The surface this nanobody covers is mostly loop: a methionine-rich stretch next to a more polar turn containing proline, aspartate and threonine. It belongs to a bacterial YtkA-like domain-containing protein. Nothing here is measured, since both the structures and the effect of each substitution come from a computer model's assessment of the complex.

Target sequence: MTGGRQPMTRLTAMVTAFAFVFGAGAAGWAAEKTLATQKTKDVVVTLKSEAGQWKQGKNDFALEFTSAKEKQPVDVGKVTLNTSMTMSGMAPMIAGATLKPDKTPGRYVGTIEFPDTGTRQVTVAWDGPAGKGSTKFSVPVR

Starting nanobody: QVQLVESGGGLVQAGGSLRLSCAASGSIFRRNIMGWYRQAPGKQRELVAAISSSGRTNYADSVKGRFTLSRDNAKNTVYLQMNSLKPEDTAVYYCNVPNHPDYWGQGTQVTVSS

In silico complex, binder last:
């Protein structure tokens, strides 16, 4: 290896101890898969899961917010995630997530439980130092 | 393959009762919301009752309080108890999976005479 000119992939700070042959632990190797990415004017919202899908039952997940222009993590303050599944002529089936900030700015970890399969409309909303916003996207529940 | 078999229809006087049954494939039944639809002559098919895999029910306003949907997970069967029947309940009744209604059987005829 001549002079280390090849830039390191910017792995998350959670992959800490390095040799140059990086000892990304088993956790790093089983890293989160992106389930959805939604761009808005000011931020990009990314939904991630280690399981790689949402399924019937309990699901762990992460939400990450980055600036649309600078592409850096953005602290968006308070975040909610709610889901609905609409059936014609009936009240929607609703499930809400429990969320908390993670150590990394702009990252939130949560859980959500689905009693049934089916595609959900997901509404993510935030209210913080950079203002209020919301976005919607669809996620299958398997 | 998905199999959905409706039964229990018939002719009944207004104010009477009927109980419909729907037997379903186990894998479809256990993972999904199950629902009853009806289609009256000249009208579009409508969802009238749905039950989640956990047993939570939802009803169209036109049948709320008169129809009761239940499930028997051991038999992979849902039941629609229809009470206080009215002539406007006359229709062919179908069961299906509301989020993925891929196949429709023959249904079961319910006729309510005045």
């Amino acid at each position: 290896m001549t002079g280390g000119r090849q830039p390191m992939t910017r792995l998350t700070a959670m992959v800490t101890a390095f040799a140059f042959v990086f000892g990304a632990g088993a956790a790093g190797w089983a890293a989160e898969k992106t389930l959805a990415t939604q761009k808005t004017k000011d931020v990009v919202v990314t939904l991630k899961s280690e399981a790689g899908q949402w399924k019937q039952g309990k699901n762990d997940f992460a939400l990450e917010f980055t600036s649309a222009k600078e592409k850096q993590p953005v602290d968006v303050g308070k975040v909610t995630l709610n889901t609905s599944m609409t059936m014609s002529g009936m009240a929607p089936m609703i499930a809400g997530a429990t969320l908390k900030p993670d150590k990394t700015p702009g990252r939130y970890v949560g859980t959500i439980e689905f009693p049934d399969t089916g595609t959900r409309q997901v509404t993510v909303a935030w209210d913080g130092p950079a203002g209020k916003g919301s976005t919607k996207f669809s996620v299958p529940v398997r | 393959q998905v199999q959905l078999v409706e039964s229990g229809g018939g002719l009944v006087q207004a104010g009477g009762s009927l109980r419909l049954s729907c037997a379903a494939s186990g894998s479809i039944f256990r993972r999904n919301i199950m629902g009853w639809y009806r289609q009256a002559p000249g009208k579009q098919r409508e969802l009238v009752a749905a039950i989640s895999s956990s047993g939570r029910t939802n009803y169209a306003d036109s049948v709320k309080g008169r129809f009761t949907l239940s499930r028997d997970n051991a038999k992979n069967t849902v039941y629609l108890q229809m009470n206080s029947l009215k002539p406007e309940d006359t229709a062919v009744y179908y069961c299906n999976v509301p989020n993925h209604p891929d196949y429709w059987g023959q249904g079961t005829q319910v006729t309510v005479s005045s």

Numbering runs sequentially along each chain and follows no antibody scheme. In the starting model, the binder's I33 (CDR1), L47 (framework), A50 and N58 (CDR2) and P98 (CDR3) share the job of covering target M85, M87, M90 and M93. On the polar side, binder R31 and N32 hydrogen bond to target T117, and binder S53 to target P115 and D116. Each mutant is built on the current lead and compared with it, beginning with this design.

Due to R56K and N58L, both in CDR2, the predicted interaction is undermined. Binder R56 only grazes target M93 and P115, while N58 rests against target M90 and hydrogen bonds to the backbone of A91. Leucine suits a methionine neighbor, but its side chain cannot make that bond, which may be the cost. The model cannot place this mutant reliably, so there are no new contacts to check. The starting design stays.

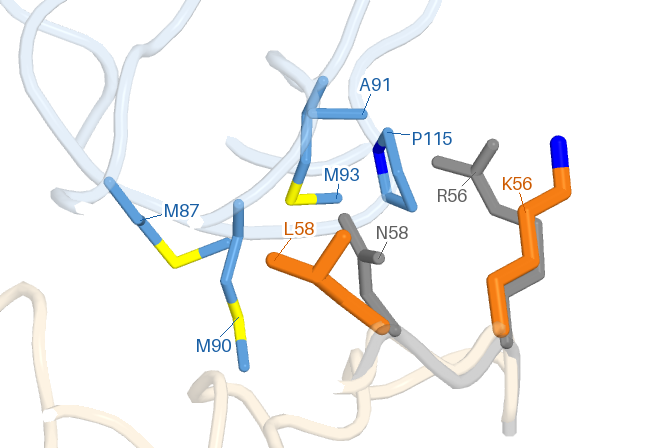
N58L and R56K, overlaid on the earlier pose near target M87, M90, A91, M93 and P115, with old side chains gray, new ones orange and target residues blue. Throughout, dashed lines are the polar contacts of just the one model drawn; a bond that most other predictions lack is treated as absent in the text.

With N58L and N99G, predicted binding weakens, and again no dependable pose emerges. Binder N99, in CDR3, has only glancing contact with target M85 and G118, and glycine would remove that while loosening the loop. N58L is common to both mutants so far, which suggests that the polar group at 58 matters, though it is never tested alone. Neither substitution is kept.

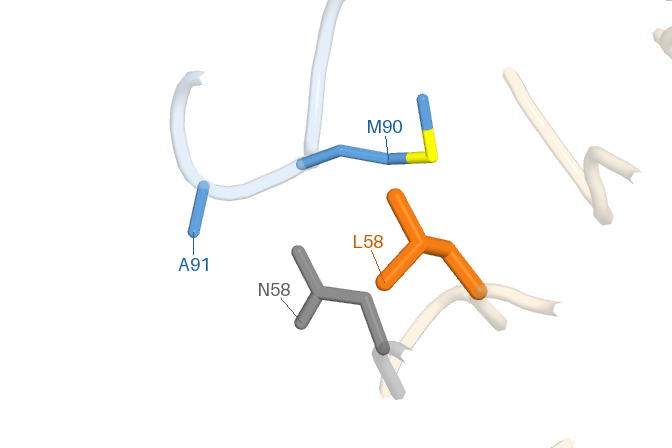
N58L beside target M90 and A91.

What is modeled in this case is S52G with S53R, in CDR2, and the pair appears to impair binding to the target. Binder S52 sits at the fringe of target M93 and D116. S53 is more involved, hydrogen bonding to the backbone of target P115 and engaging D116 through both backbone and side chain. Arginine near an aspartate sounds attractive, but it may be too long for a spot that a small hydroxyl fits, and glycine may make the loop floppier. With no trustworthy pose, these remain guesses, and the lead is unchanged.

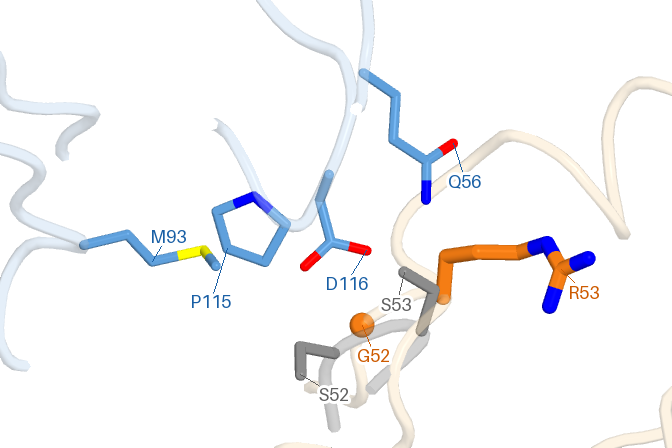
S53R and S52G with target Q56, M93, P115 and D116.

S53T with N58R is predicted to be strongly favorable for binding. Threonine keeps the serine's hydrogen bonds and, with its extra methyl group, also presses against target D116. Arginine at 58 keeps the contact with target M90 and the bond to A91, extends across M87, A91 and M93, and adds a bond to the backbone of P92. Binder A50 loses touch with target M90. Arginine plausibly fits because its long stem can lie on methionines while its tip donates hydrogen bonds to backbone carbonyls. The two substitutions share the credit, and this becomes the current lead.

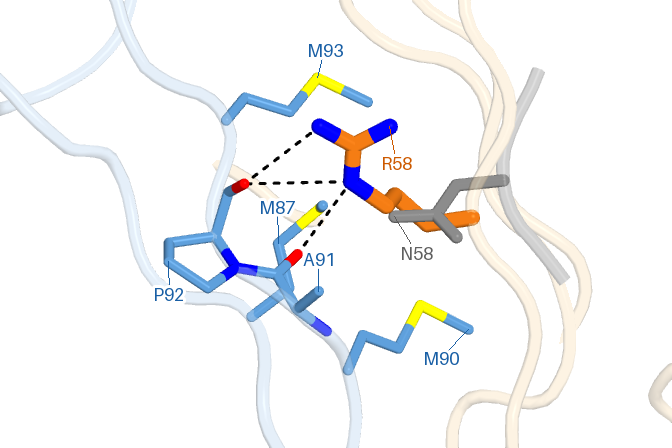
N58R among target M87, M90, A91, P92 and M93.

Due to I33V and R58K, the contacts shift, yet the predicted interaction is essentially undisturbed. Binder I33 touches target M85, M87, M93 and D116. The shorter valine gives up M85 and M87, though its backbone now bonds to D116. Lysine at 58 still lies on target M87 and M93 but loses M90, A91 and the backbone hydrogen bonds. Those bonds therefore look dispensable here, and a long, positively charged side chain may be enough. The current lead stays.

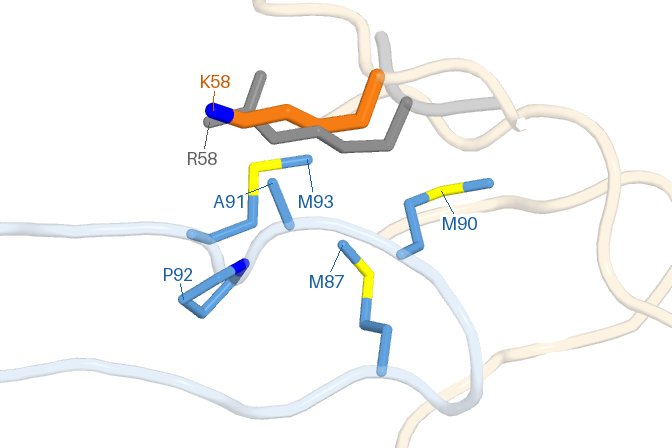
R58K with target M87, M90, A91, P92 and M93.

With S52G and T53I, predicted binding weakens sharply, and the model finds no convincing arrangement for the complex. Isoleucine is branched like threonine but lacks the hydroxyl, so it would put hydrocarbon where binder T53 hydrogen bonds to target P115 and D116. Position 52 is still a marginal contact. However, both mutants that remove the hydroxyl at 53 also carry S52G, so the glycine could be responsible too. Both substitutions are dropped.

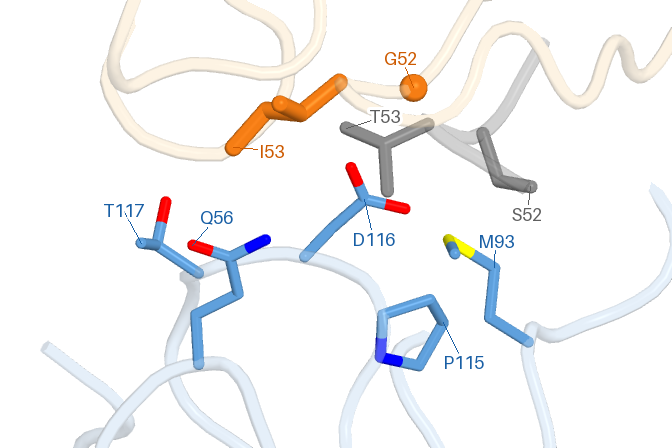
T53I and S52G near target Q56, M93, P115, D116 and T117.

What is modeled in this case is S54I in CDR2 with N99Q in CDR3, and together they appear to enhance binding to the target. Binder S54 hardly reaches target P115, whereas isoleucine settles against it, a natural match for proline's nonpolar ring. In the current lead, N99 touches target M85 and bonds to the backbone of T117. The longer glutamine keeps M85 and trades that bond for contact with G118. Fuller coverage is a reasonable explanation, from either position or both. This mutant takes over as the current lead.

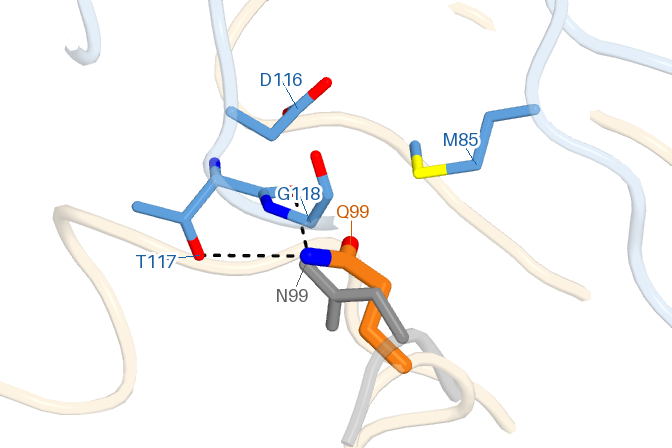
N99Q with target M85, D116, T117 and G118.

R56E with Y59R, both in CDR2, is about neutral for predicted binding. Binder R56 skims target M93 and I94, and glutamate skims only M93. Position 59 stays at the edge of target M90 as either tyrosine or arginine. Tolerance of such large changes, including a charge reversal, suggests that both positions are peripheral. Neither is carried forward.

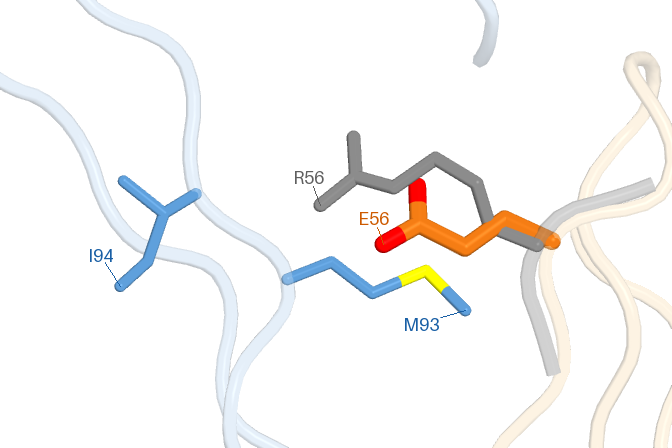
R56E near target M93 and I94.

Due to R30Y and I33V, CDR1 changes its chemistry, but the predicted interaction is about as before. Binder residue 30 bonds to target Q56 through its backbone, which tyrosine does as well as arginine. Valine at 33 again lets go of target M85 and M87 while keeping M93 and D116. It has now appeared in two neutral mutants, so a slightly smaller aliphatic residue seems acceptable. The current lead is retained.

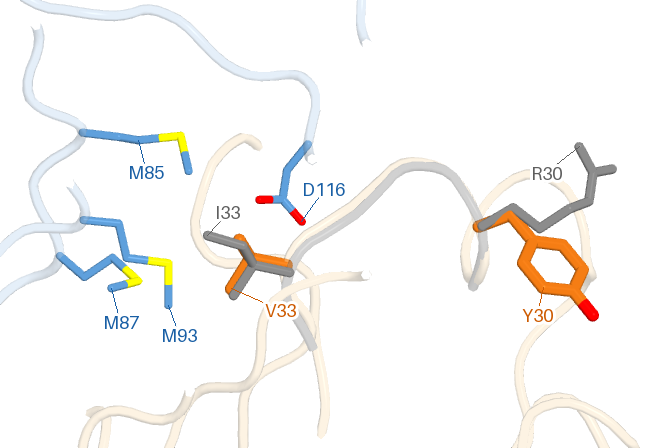
I33V and R30Y, shown with target M85, M87, M93 and D116.

With T53S and Q99H, predicted binding weakens. Serine keeps the hydrogen bonds at 53 but loses threonine's snug contact with target D116. Histidine keeps target M85 and G118 and gains both contact and a hydrogen bond with T117. Meanwhile CDR1 rearranges: binder R30 loses its bond to target Q56, and R31 loses a backbone bond to T117 while coming to rest on Q56. Histidine may be competing with CDR1 for T117, or the missing methyl may matter. The mutant is set aside.

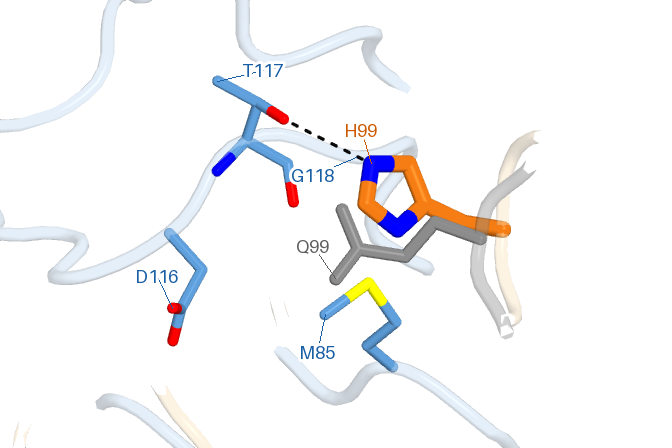
Q99H with target M85, D116, T117 and G118.

What is modeled in this case is S52N with I54W, and the combination appears to enhance binding to the target. Binder S52 now touches target M93, and asparagine adds P115. Tryptophan keeps isoleucine's contact with target P115 and extends to E113, and aromatic rings generally pair well with proline. Between them, binder T53 moves onto target P115, giving up close packing and a side-chain hydrogen bond with D116. The gain may come from CDR2 closing around the proline. This is the new current lead.

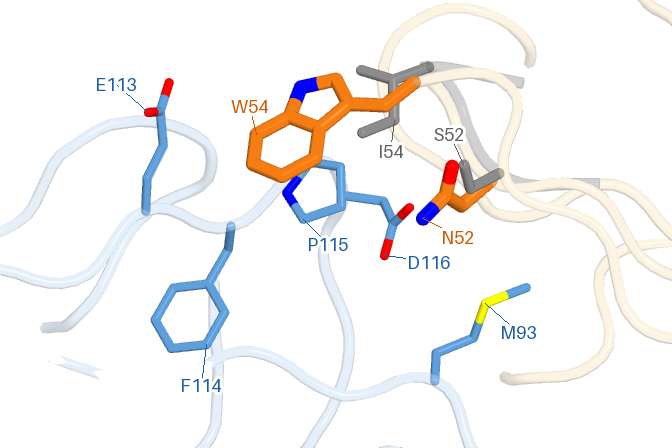
S52N and I54W around target M93, E113, F114, P115 and D116.

A50D with Q99V is predicted to be strongly unfavorable for binding. Binder A50 sits against target M87, while aspartate makes only faint contact with M87 and M90. Binder L47 and R58 lose M87 too, and T53 leaves target P115 and regains its bond to D116. Valine at 99 keeps target M85 and swaps G118 for M87. The likeliest reading is that a charge is costly to bury beside methionines and disrupts the packing around it, although valine may contribute. The current lead stands.

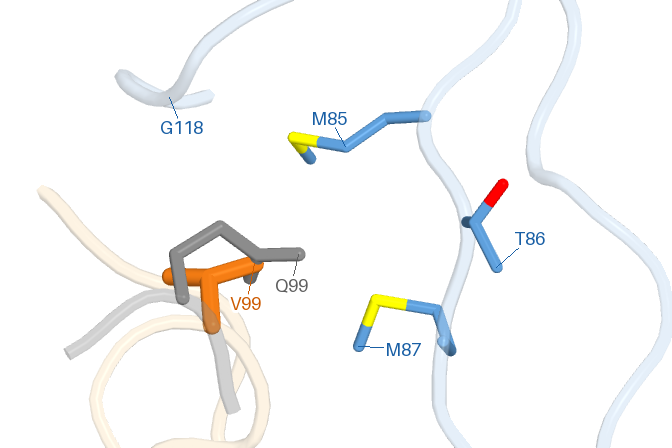
Q99V with target M85, T86, M87 and G118.

Due to R30K and N52T, the predicted interaction is severely undermined. Lysine preserves the backbone bond from binder position 30 to target Q56. Threonine at 52 keeps target M93 but loses P115, and binder R58 slips off target M87, while binder I33 and T53 gain hydrogen bonds to D116. Since tyrosine is tolerated at 30, suspicion falls on the branched threonine, but these modest contact changes do not fully explain so large a drop. Neither substitution is adopted.

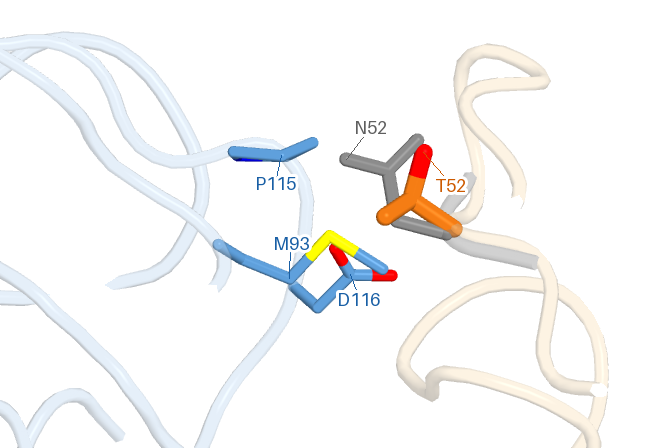
N52T beside target M93, P115 and D116.

With I33F and W54Y, predicted binding weakens greatly, and the pose becomes too uncertain to read. In the current lead, binder I33 is tucked among target M85, M87 and D116, where a rigid phenyl ring may not fit. Tyrosine at 54 could cover less of target E113 and P115 than tryptophan does. Because smaller residues at 54 still allow a well-defined complex, crowding at 33 seems the likelier cause. The lead does not change.

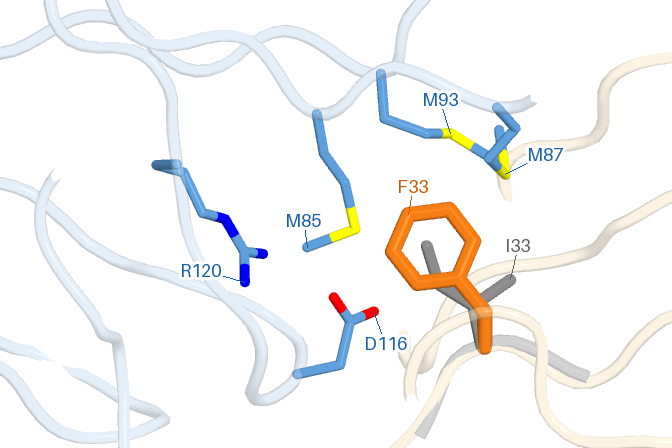
I33F, overlaid on the earlier pose, with target M85, M87, M93, D116 and R120.

What is modeled in this case is N52D with R56K, and the pair appears to impair binding to the target. Aspartate has nearly the shape of asparagine and keeps target P115, but it loses M93 and brings a negative charge close to target D116. Lysine at 56 brushes target M93 just as arginine does. Repulsion between the aspartates is the most natural inference, and the mutant is not kept.

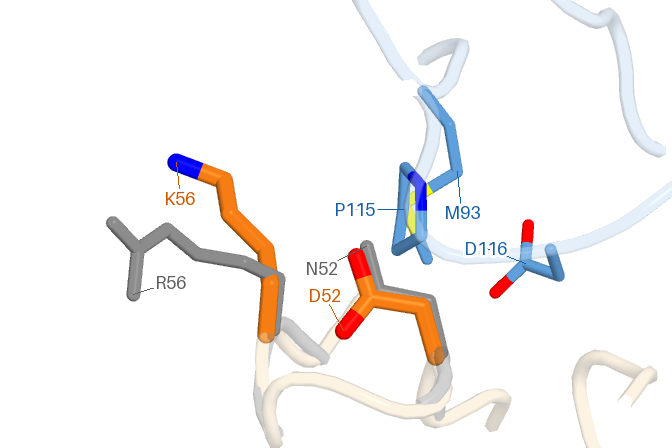
N52D and R56K near target M93, P115 and D116.

The best design overall carries S52N, S53T, S54W, N58R and N99Q. Its interface is modeled with confidence, and its predicted binding is far better than that of the starting design.

Final nanobody: QVQLVESGGGLVQAGGSLRLSCAASGSIFRRNIMGWYRQAPGKQRELVAAINTWGRTRYADSVKGRFTLSRDNAKNTVYLQMNSLKPEDTAVYYCNVPQHPDYWGQGTQVTVSS

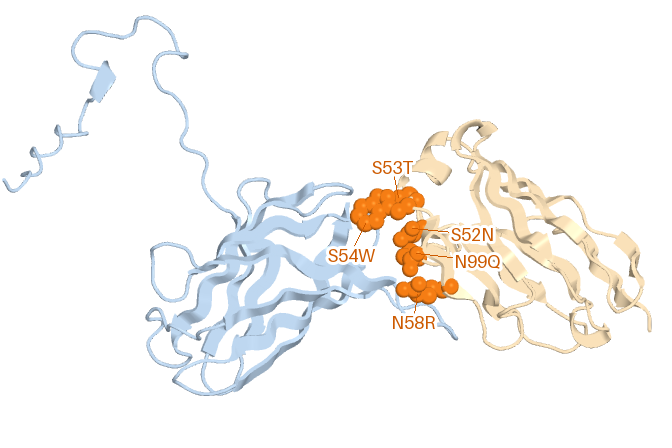
The whole final complex, with the target pale blue, the binder pale orange and the side chains that differ from the start as orange spheres.

The predictions favor a binder that covers the target's methionines with nonpolar surface while gripping the P115 to G118 loop, though every mutant changes two positions, so individual preferences are inferred. Over the methionines, that means isoleucine or valine at binder position 33, a small uncharged residue at 50, and a long, positively charged side chain at 58, with arginine making the fullest contacts. Binder L47 and P98 also rest on target M87, but are never varied.

Around target P115, the favored binder residues are asparagine at 52, threonine at 53 and a large hydrophobic side chain at 54, tryptophan in the best design. Glutamine at 99 spans target M85 and G118, while the unchanged R31 and N32 hold target T117. Binder positions 30, 56 and 59 look more forgiving.

The predictions argue against an acid at binder position 50, beside the methionines, or at 52, beside target D116. Glycine or threonine at 52, loss of the hydroxyl at 53, phenylalanine at 33, leucine at 58, and glycine, histidine or valine at 99 also appear only in mutants predicted to bind less well.